A tyrosine in a loop of the target, the Bacillus group-specific protein, stood out at this binding site, with residues from both chains of an antibody Fv gathered around it. The structures and binding changes described here were predicted by computation, and none was observed in an experiment.

Target sequence: MRTYIVKSLFIEGLGEEINYDQAYFKINREKNCKWTIDVEYPGPKDYFIMAAYYDKEVEVTFSTIYATGIKGIAEVKKVQANSNYVQLSGIELL

Starting antibody: VH: QVQLVQSGAEVKKPGASVKVSCKASGYISTLDLIHWVRQAPGQGLEWMGWINIYAGNTNYAQKVQGRVTMTADTSTSTAYMDLRSLRSDDTAVYYCARSDFGDPLDVWGQGTTVTVSS VL: DIVMTQTPLSLSVTPGQPASISCKSSQSLVDRDGNNLLYWYLQKPGQPPQLLIYEVSNRDSGVPDRFSGSGSGTDFTLKISRVEAEDVGIYYCMQSLDISVTFGQGTKVEIK

Predicted starting complex, target first:
Amino acid sequence: MRTYIVKSLFIEGLGEEINYDQAYFKINREKNCKWTIDVEYPGPKDYFIMAAYYDKEVEVTFSTIYATGIKGIAEVKKVQANSNYVQLSGIELL
Amino acid sequence: QVQLVQSGAEVKKPGASVKVSCKASGYISTLDLIHWVRQAPGQGLEWMGWINIYAGNTNYAQKVQGRVTMTADTSTSTAYMDLRSLRSDDTAVYYCARSDFGDPLDVWGQGTTVTVSS
Amino acid sequence: DIVMTQTPLSLSVTPGQPASISCKSSQSLVDRDGNNLLYWYLQKPGQPPQLLIYEVSNRDSGVPDRFSGSGSGTDFTLKISRVEAEDVGIYYCMQSLDISVTFGQGTKVEIK
């Protein structure tokens, strides 16, 4: 398991830049390269509440220290009921 | 499964430029970095920088910052290292090597000898 | 930049005897997840470097079990339990914690 700081994060079709306190790209080098983006205090809040309720699939564009503009498909998931914390559960890296 | 094949040896004069190619065969992902590492005769390994072939972003070693440009051609899976204003102490074997998102340099090219002499 | 210091810079070993190489980093190589991002390479004469050990102690595929790595934080060791003729070459430690990779100076291993 490796964790990288997300330096920028965009969701296709949102129409505005998302706000967040911190975001982390986590990847497992094992088979299938399972990955997530864990986002703390994401905004717009109403968008993420609705997206997580429906397990919405989104196209994300994000950056780390090793790559600018990484694209992927992920599901928006609520991890904890009382947390301002969402997980983008990776389906595919483009 | 991935293989890296580099361009042939070069002889240059001081002040010239050299461009070395590194063609990757096999699968290359958006997480892969191509590093350039050089080795002067009888000396150790010196890291020069990396490029992400798909994203195009680079990171250069401070010692060569300003003299090096790393580029890539995604259609041919080929990385390039262009070193300018050559000096005699740039004489070295230049290697390309792959890492998976900052993991170890697990696949290396055969090396390209660059000789800088008057 | 993270400085990697190897000792000794040269080793002359009787065949079948053990060898030990030290690598020290100028700062901790522990990442956010608790991984130690320290790697060992062997460069045999006339060849490019090849990966031996990743993340301190994990042997790469096909590397004999006479090679072992240990350490954490800033102090790391590569051991060869019984040196063979095919082990001749230059050994390098490398860190990848920073986006700027650095190598140790190298340790030349010879058979005497």

Numbering runs sequentially along each chain and follows no antibody scheme. The tyrosine, target Tyr66, met heavy-chain Leu33, Trp50, Asn57 and Phe101 and light-chain Ile99. Target Arg2 formed salt bridges with heavy-chain Asp103 and light-chain Glu55. Each variant was made from, and compared with, the best design so far, called the parent sequence.

The first variant had valine in place of heavy-chain Trp50 and methionine in place of heavy-chain Phe101. The tryptophan, in CDR-H2, had rested on target Tyr66, while the phenylalanine, in CDR-H3, had occupied a pocket of target Tyr4, Phe25, Thr64, Tyr66, Ala67 and Ile70. The predicted result was a large loss of binding. No reliable bound structure emerged, perhaps because too much aromatic surface had been removed.

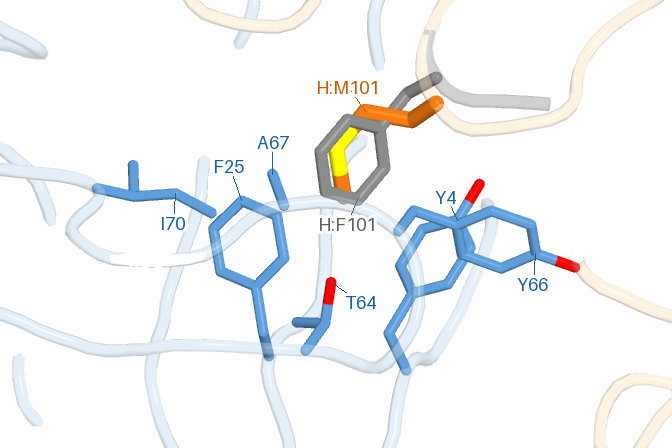
Methionine (new, orange) in place of heavy-chain Phe101 (old, gray), with target residues (blue) including Tyr4, Phe25 and Tyr66. Each close-up shows one of several predicted models, with close polar atoms joined by dashes; the text goes by what most predictions agree on, which may be fewer bonds.

Next came glycine in place of heavy-chain Asn52, which had grazed target Tyr66 and Ala67, and tyrosine in place of the pocket residue, heavy-chain Phe101. Under these substitutions, predicted binding was far worse. The antibody could not be placed with confidence. Either a loosened CDR-H2 or a buried hydroxyl might have been responsible.

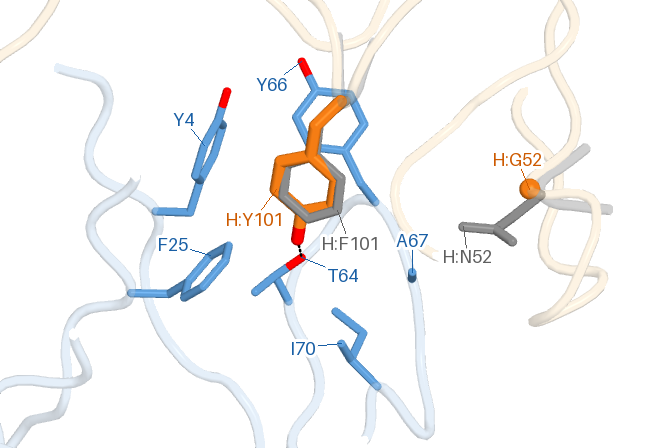
Glycine and tyrosine in place of heavy-chain Asn52 and Phe101, with target Tyr4, Tyr66 and Ala67.

Phenylalanine in place of heavy-chain Thr30 was paired with glutamate in place of light-chain Leu37. The threonine had brushed target Ala67, Ile70, Leu93 and Leu94, and the leucine had just reached target Arg2. In models of the complex, this variant bound far less favorably than the parent sequence. Its position was uncertain, leaving no contacts to explain why.

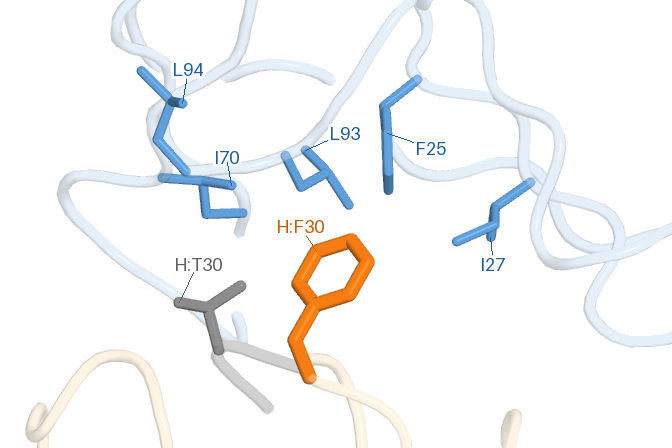
Phenylalanine in place of heavy-chain Thr30, with target Phe25, Ile70 and Leu93.

When tyrosine in place of heavy-chain Asn52 was modeled alone, at the edge of target Tyr66 and Ala67, the complex was destabilized. The ring lay against target Ala67, and heavy-chain Leu31 reached target Ile70, but heavy-chain Ala55 and Asn57 lost their packing on that alanine. The ring seemed to gain its contact by displacing its neighbors.

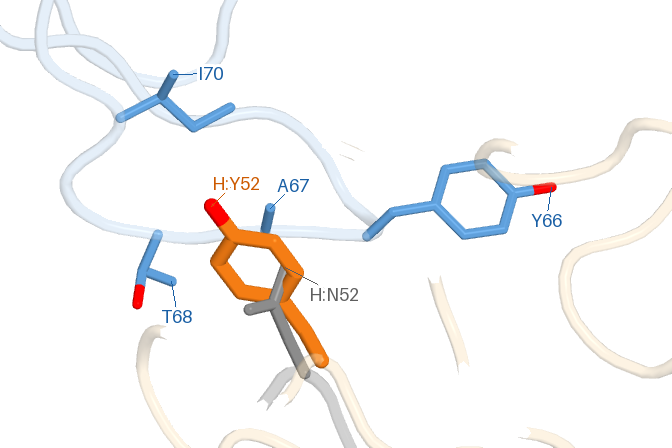
Tyrosine in place of heavy-chain Asn52, with target Tyr66, Ala67 and Thr68.

Phenylalanine was also tried in place of heavy-chain Asn52, beside the same target residues. Following this substitution, the complex showed severely impaired binding in the prediction. No dependable arrangement was found. The position probably had little room for a ring, though the contacts did not explain why phenylalanine fared worse than tyrosine.

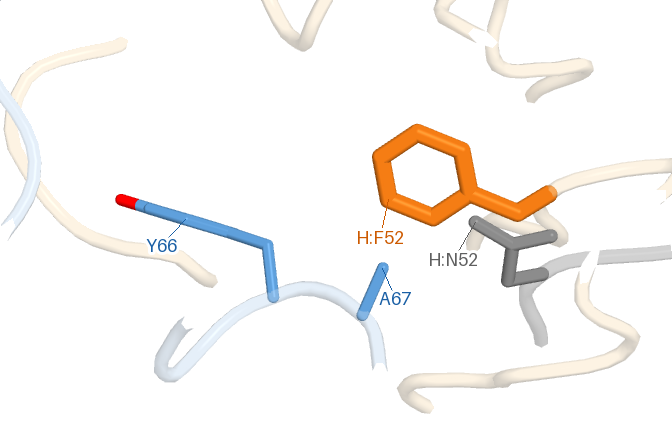
Phenylalanine in place of heavy-chain Asn52, with target Tyr66 and Ala67.

Another variant had isoleucine in place of heavy-chain Thr30, the CDR-H1 residue skimming the hydrophobic patch around target Ile70. Predicted affinity improved, and this became the parent sequence. The isoleucine packed against target Ile70, heavy-chain Asn52 took over from Asn57 in hydrogen bonding to the target Tyr66 backbone, and heavy-chain Asn57 bonded to target Thr68. Isoleucine kept threonine's branched shape while replacing its hydroxyl with hydrocarbon, which likely suited this nonpolar surface.

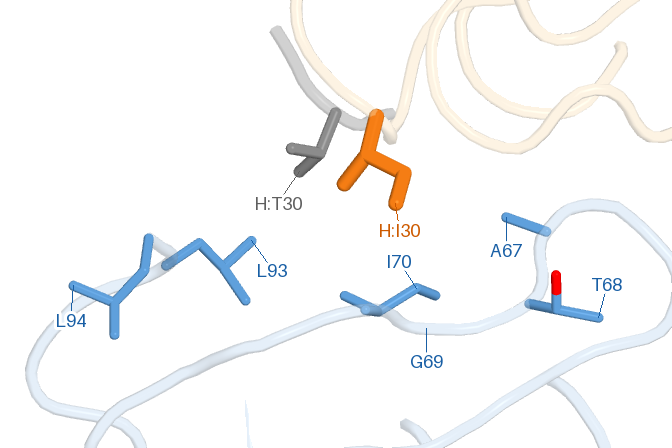
Isoleucine in place of heavy-chain Thr30, with target Ala67, Ile70 and Leu93.

In CDR-L1, isoleucine in place of light-chain Asp31 accompanied lysine in place of light-chain Arg32. The aspartate had hardly reached target Arg2, whereas the arginine had lain across target Thr3 and Ile5. The expected result was a loss of binding. The lysine hydrogen bonded to target Tyr24 instead, the isoleucine added no packing, and light-chain Asp33 and Tyr39 lost hydrogen bonds to target Thr3 and Arg2, respectively. The pair apparently unsettled the polar network on the target's first strand.

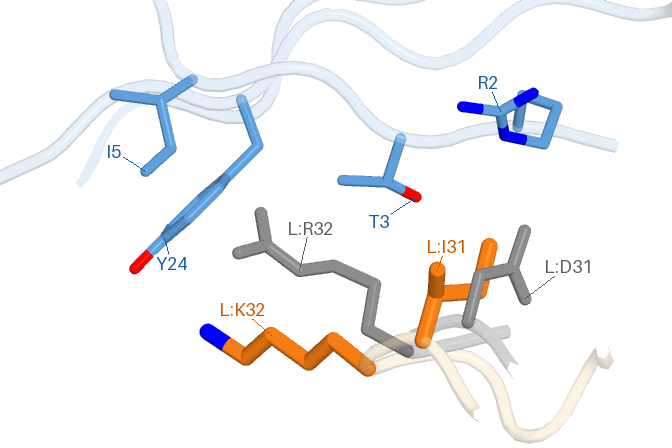
Isoleucine and lysine in place of light-chain Asp31 and Arg32, with target Arg2, Thr3, Ile5 and Tyr24.

Tyrosine in place of heavy-chain Asp103, a salt-bridge partner of target Arg2, came with phenylalanine in place of light-chain Ile99, which had touched target Ile65. Under this pair, computed binding was much worse. The tyrosine leaned on target Arg29 and the phenylalanine on target Tyr4, Ile65 and Tyr66, but target Arg2 lost that salt bridge and its hydrogen bond with light-chain Tyr39. Added packing probably could not repay those losses.

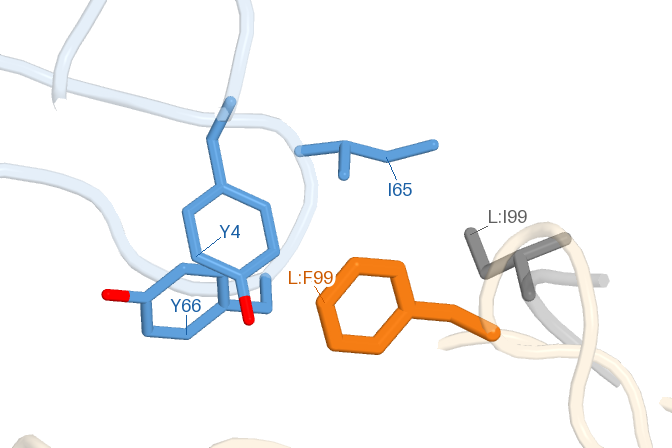
Phenylalanine in place of light-chain Ile99, with target Tyr4, Ile65 and Tyr66.

The heavy chain then received valine in place of Leu31, valine in place of Asp103 and tryptophan in place of Pro104. The leucine had contacted target Phe25 and Leu93, the aspartate had paired with target Arg2, and the proline had grazed target Arg29. The modeled variant bound far less favorably than the parent sequence. The tryptophan settled against target Arg29, but neither valine made firm contact, and light-chain Tyr39 again released target Arg2. Lost charge pairing and a shorter hydrophobic reach were both plausible causes.

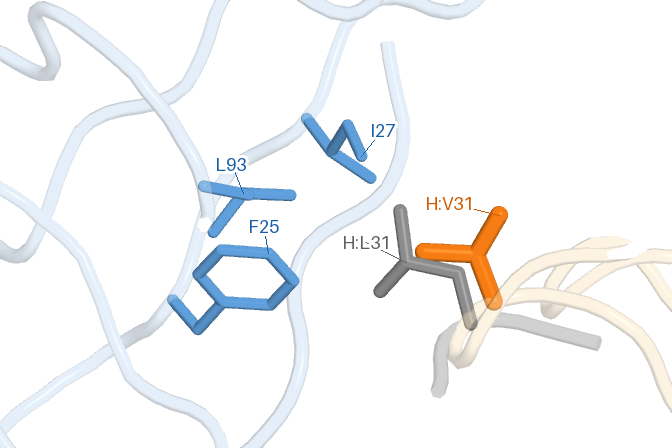
Valine in place of heavy-chain Leu31, with target Phe25, Ile27 and Leu93.

One variant combined valine in place of heavy-chain Leu33, phenylalanine in place of heavy-chain Asn57 and tyrosine in place of light-chain Arg32. The leucine and asparagine had flanked target Tyr66, the asparagine also hydrogen bonding to target Thr68, while the arginine had covered target Thr3 and Ile5. When these were modeled, the complex was greatly destabilized. Without a trustworthy structure the cause stayed open, although a phenyl side chain could not have replaced the asparagine's hydrogen bonding.

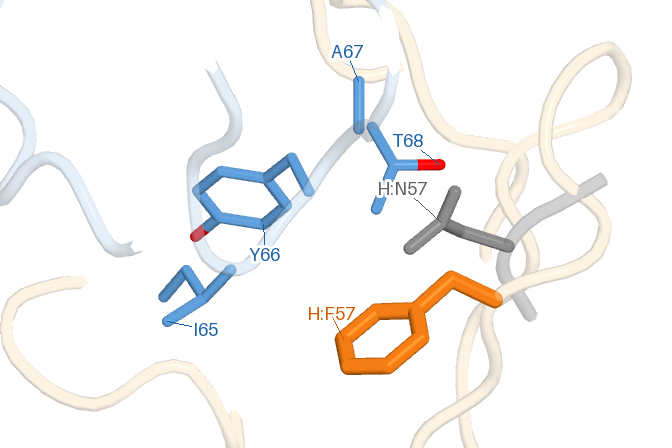
Phenylalanine in place of heavy-chain Asn57, with target Tyr66, Ala67 and Thr68.

Tyrosine was then put in place of heavy-chain Asp100, which had only lightly touched target Arg29. Following this substitution, predicted binding was about the same, and the parent sequence was retained. The ring rested on that arginine, suggesting that there was room here but little to gain by filling it.

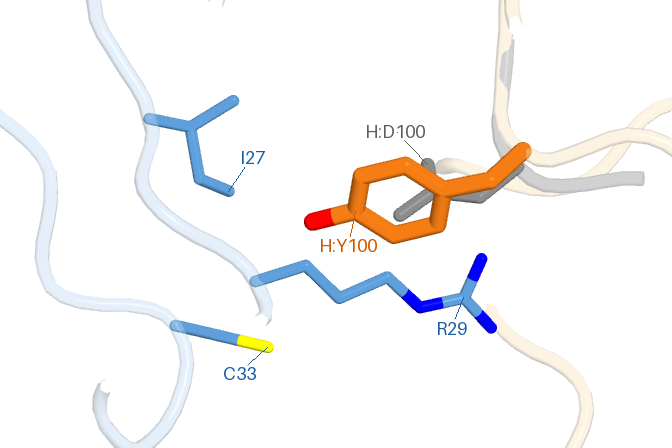
Tyrosine in place of heavy-chain Asp100, with target Ile27, Arg29 and Cys33.

Aspartate in place of heavy-chain Asn57 was joined by tryptophan in place of heavy-chain Phe101. In this parent sequence, the asparagine had engaged target Tyr66, Ala67 and Thr68, and the phenylalanine target Tyr4, Phe25, Tyr66 and Ala67. Predicted affinity rose, and both substitutions were carried forward. The aspartate preserved the hydrogen bonding to target Thr68 and also packed against it. The tryptophan kept the old ring's contacts, reached target Thr64 and Ile70, and made a backbone hydrogen bond to target Tyr4, while heavy-chain Leu31 gained target Ile27. The larger ring plausibly filled the pocket more completely, but neither substitution was tested alone.

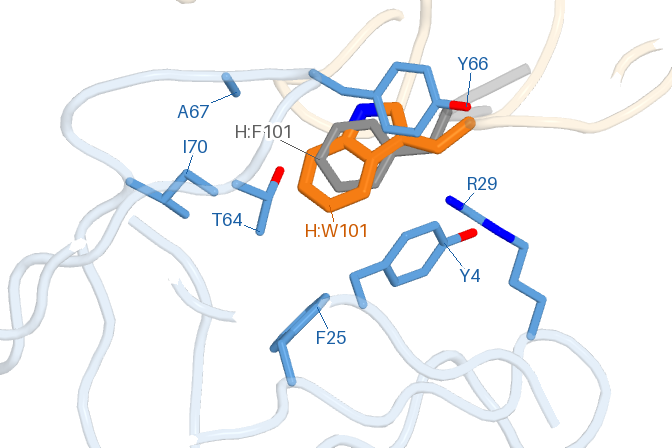
Tryptophan in place of heavy-chain Phe101, with target Tyr4, Phe25, Thr64, Tyr66 and Ile70.

The next variant had tyrosine in place of heavy-chain Asp100, aspartate in place of heavy-chain Gly102 and threonine in place of light-chain Ile99. The old aspartate by now formed a salt bridge with target Arg29, the glycine backbone bonded to target Arg2, and the isoleucine touched target Ile65. The predicted result was an improvement in binding, making this the parent sequence.

Heavy-chain Asp102 formed a salt bridge with target Arg2, hydrogen bonded to target Tyr4, and nestled against target Tyr4 and Tyr66. The threonine met target Ile65 and Tyr66. The new tyrosine found no lasting contact, and heavy-chain Trp101 gave up its hydrogen bond to target Tyr4 and its packing on target Ala67. An added carboxylate beside an arginine and a tyrosine offered an attractive explanation, though its share could not be separated.

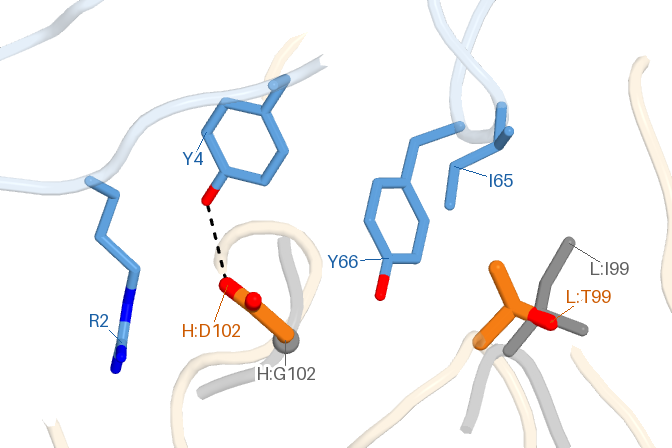
Aspartate in place of heavy-chain Gly102 and threonine in place of light-chain Ile99, with target Arg2, Tyr4, Ile65 and Tyr66.

Phenylalanine in place of heavy-chain Trp101, the pocket's occupant, was tried with glutamate in place of heavy-chain Asp102, the partner of target Arg2 and Tyr4. Under these substitutions, predicted binding was worse. Glutamate kept the salt bridge and hydrogen bond but left target Tyr66, the smaller ring missed target Phe25, Thr64 and Ile70, and light-chain Tyr39 lost its bond to target Arg2. An underfilled pocket, an overlong acid or both may have been the cause.

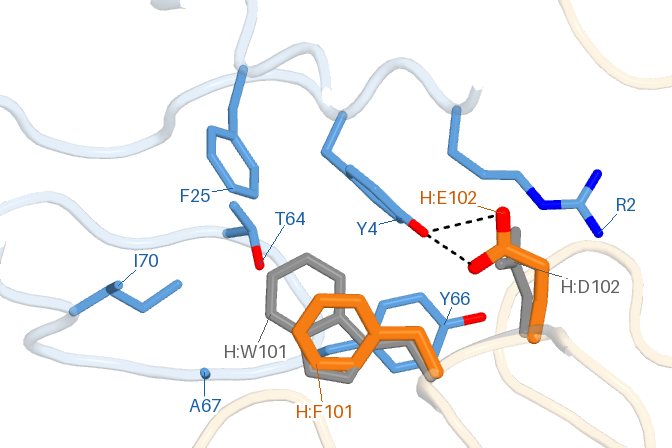
Phenylalanine and glutamate in place of heavy-chain Trp101 and Asp102, with target Arg2, Tyr4, Phe25 and Tyr66.

Glycine in place of heavy-chain Leu31 came with phenylalanine in place of light-chain Asp33 and tryptophan in place of light-chain Asn35. The leucine had lain on target Ile27 and Leu93, the aspartate had hydrogen bonded to target Thr3, and the asparagine to the target Met1 backbone. In the computed complex, this variant bound far less favorably. No credible placement remained, perhaps because bulky rings had replaced small polar groups while the leucine's packing vanished.

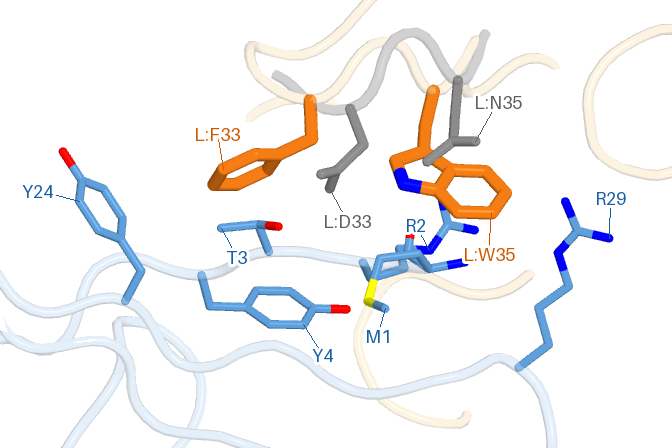
Phenylalanine and tryptophan in place of light-chain Asp33 and Asn35, laid onto the parent's pose, with target Met1, Arg2 and Thr3.

Threonine in place of light-chain Asp33 and tyrosine in place of light-chain Asn35 altered the same partners of target Thr3 and Met1, alongside valine in place of heavy-chain Trp50, a neighbor of target Tyr66. When this set was modeled, the complex was strongly destabilized. Its geometry was unresolved, so the loss could have arisen in either chain.

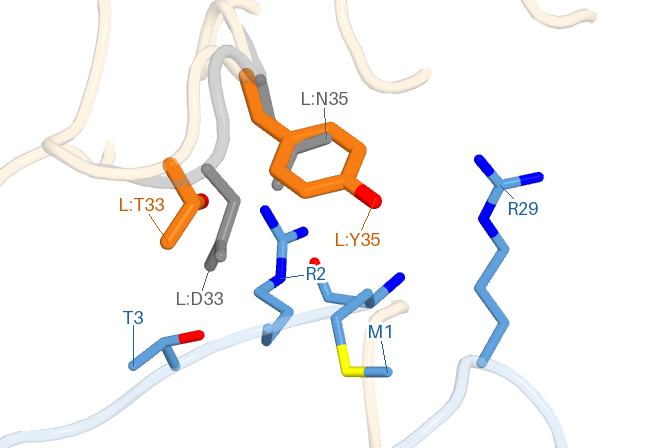
Threonine and tyrosine in place of light-chain Asp33 and Asn35, laid onto the parent's pose, with target Met1, Arg2 and Thr3.

Glutamine in place of heavy-chain Asp57, which had held target Ala67 and Thr68, was combined with leucine in place of heavy-chain Trp101 in the pocket. Following these substitutions, predicted binding was sharply impaired. The glutamine hydrogen bonded along the backbone of target Ile65, Ala67 and Thr68, and heavy-chain Tyr100 met target Ile27, but the leucine reached only target Tyr4 and Tyr66. A partly empty pocket was again a likely contributor.

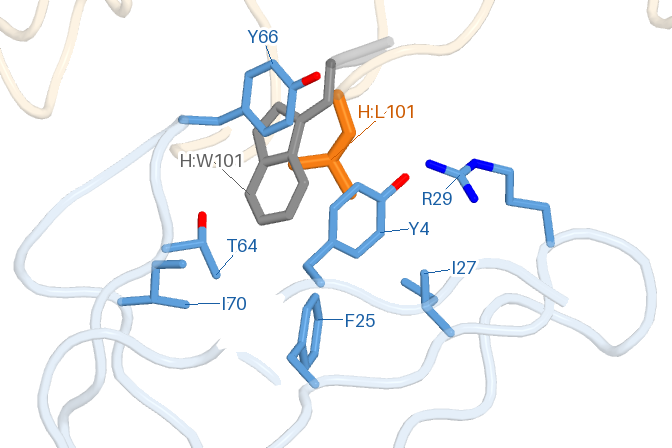
Leucine in place of heavy-chain Trp101, with target Tyr4, Phe25, Tyr66 and Ile70.

The best design overall was predicted to bind far better than the starting antibody. It had acquired heavy-chain Ile30, Asp57, Tyr100, Trp101 and Asp102, along with light-chain Thr99.

Final sequence: VH: QVQLVQSGAEVKKPGASVKVSCKASGYISILDLIHWVRQAPGQGLEWMGWINIYAGDTNYAQKVQGRVTMTADTSTSTAYMDLRSLRSDDTAVYYCARSYWDDPLDVWGQGTTVTVSS VL: DIVMTQTPLSLSVTPGQPASISCKSSQSLVDRDGNNLLYWYLQKPGQPPQLLIYEVSNRDSGVPDRFSGSGSGTDFTLKISRVEAEDVGIYYCMQSLDTSVTFGQGTKVEIK

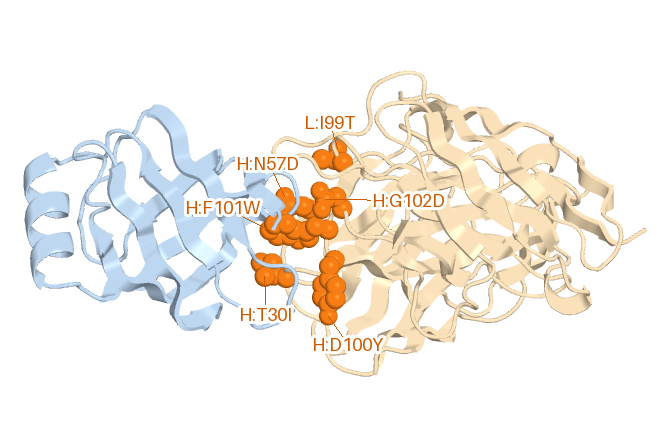
The final complex, with the target pale blue, the binder pale orange and the substituted side chains as orange spheres.

For this target, the predictions favored a large aromatic side chain, tryptophan, at heavy-chain 101, spanning the pocket from target Tyr4 and Tyr66 to Phe25 and Ile70. They favored short acids at heavy-chain 102 and 103 around target Arg2, supported by light-chain Tyr39 and Glu55. Isoleucine at heavy-chain 30, against target Ile70, was the only gain traced to a single substitution. Small polar residues suited heavy-chain 52 and 57, beside target Tyr66 and Thr68, and light-chain 33 and 35, along the target's amino terminus. Heavy-chain Leu31, Leu33 and Trp50 and light-chain Arg32 supplied the surrounding packing.

The predictions argued most directly against aromatic rings at heavy-chain 52. With less certainty, since those substitutions came in groups, they also disfavored shrinking heavy-chain 101 or the other hydrophobic heavy-chain contacts, removing the charge at heavy-chain 103, and trading the polar residues of CDR-L1 for bulk.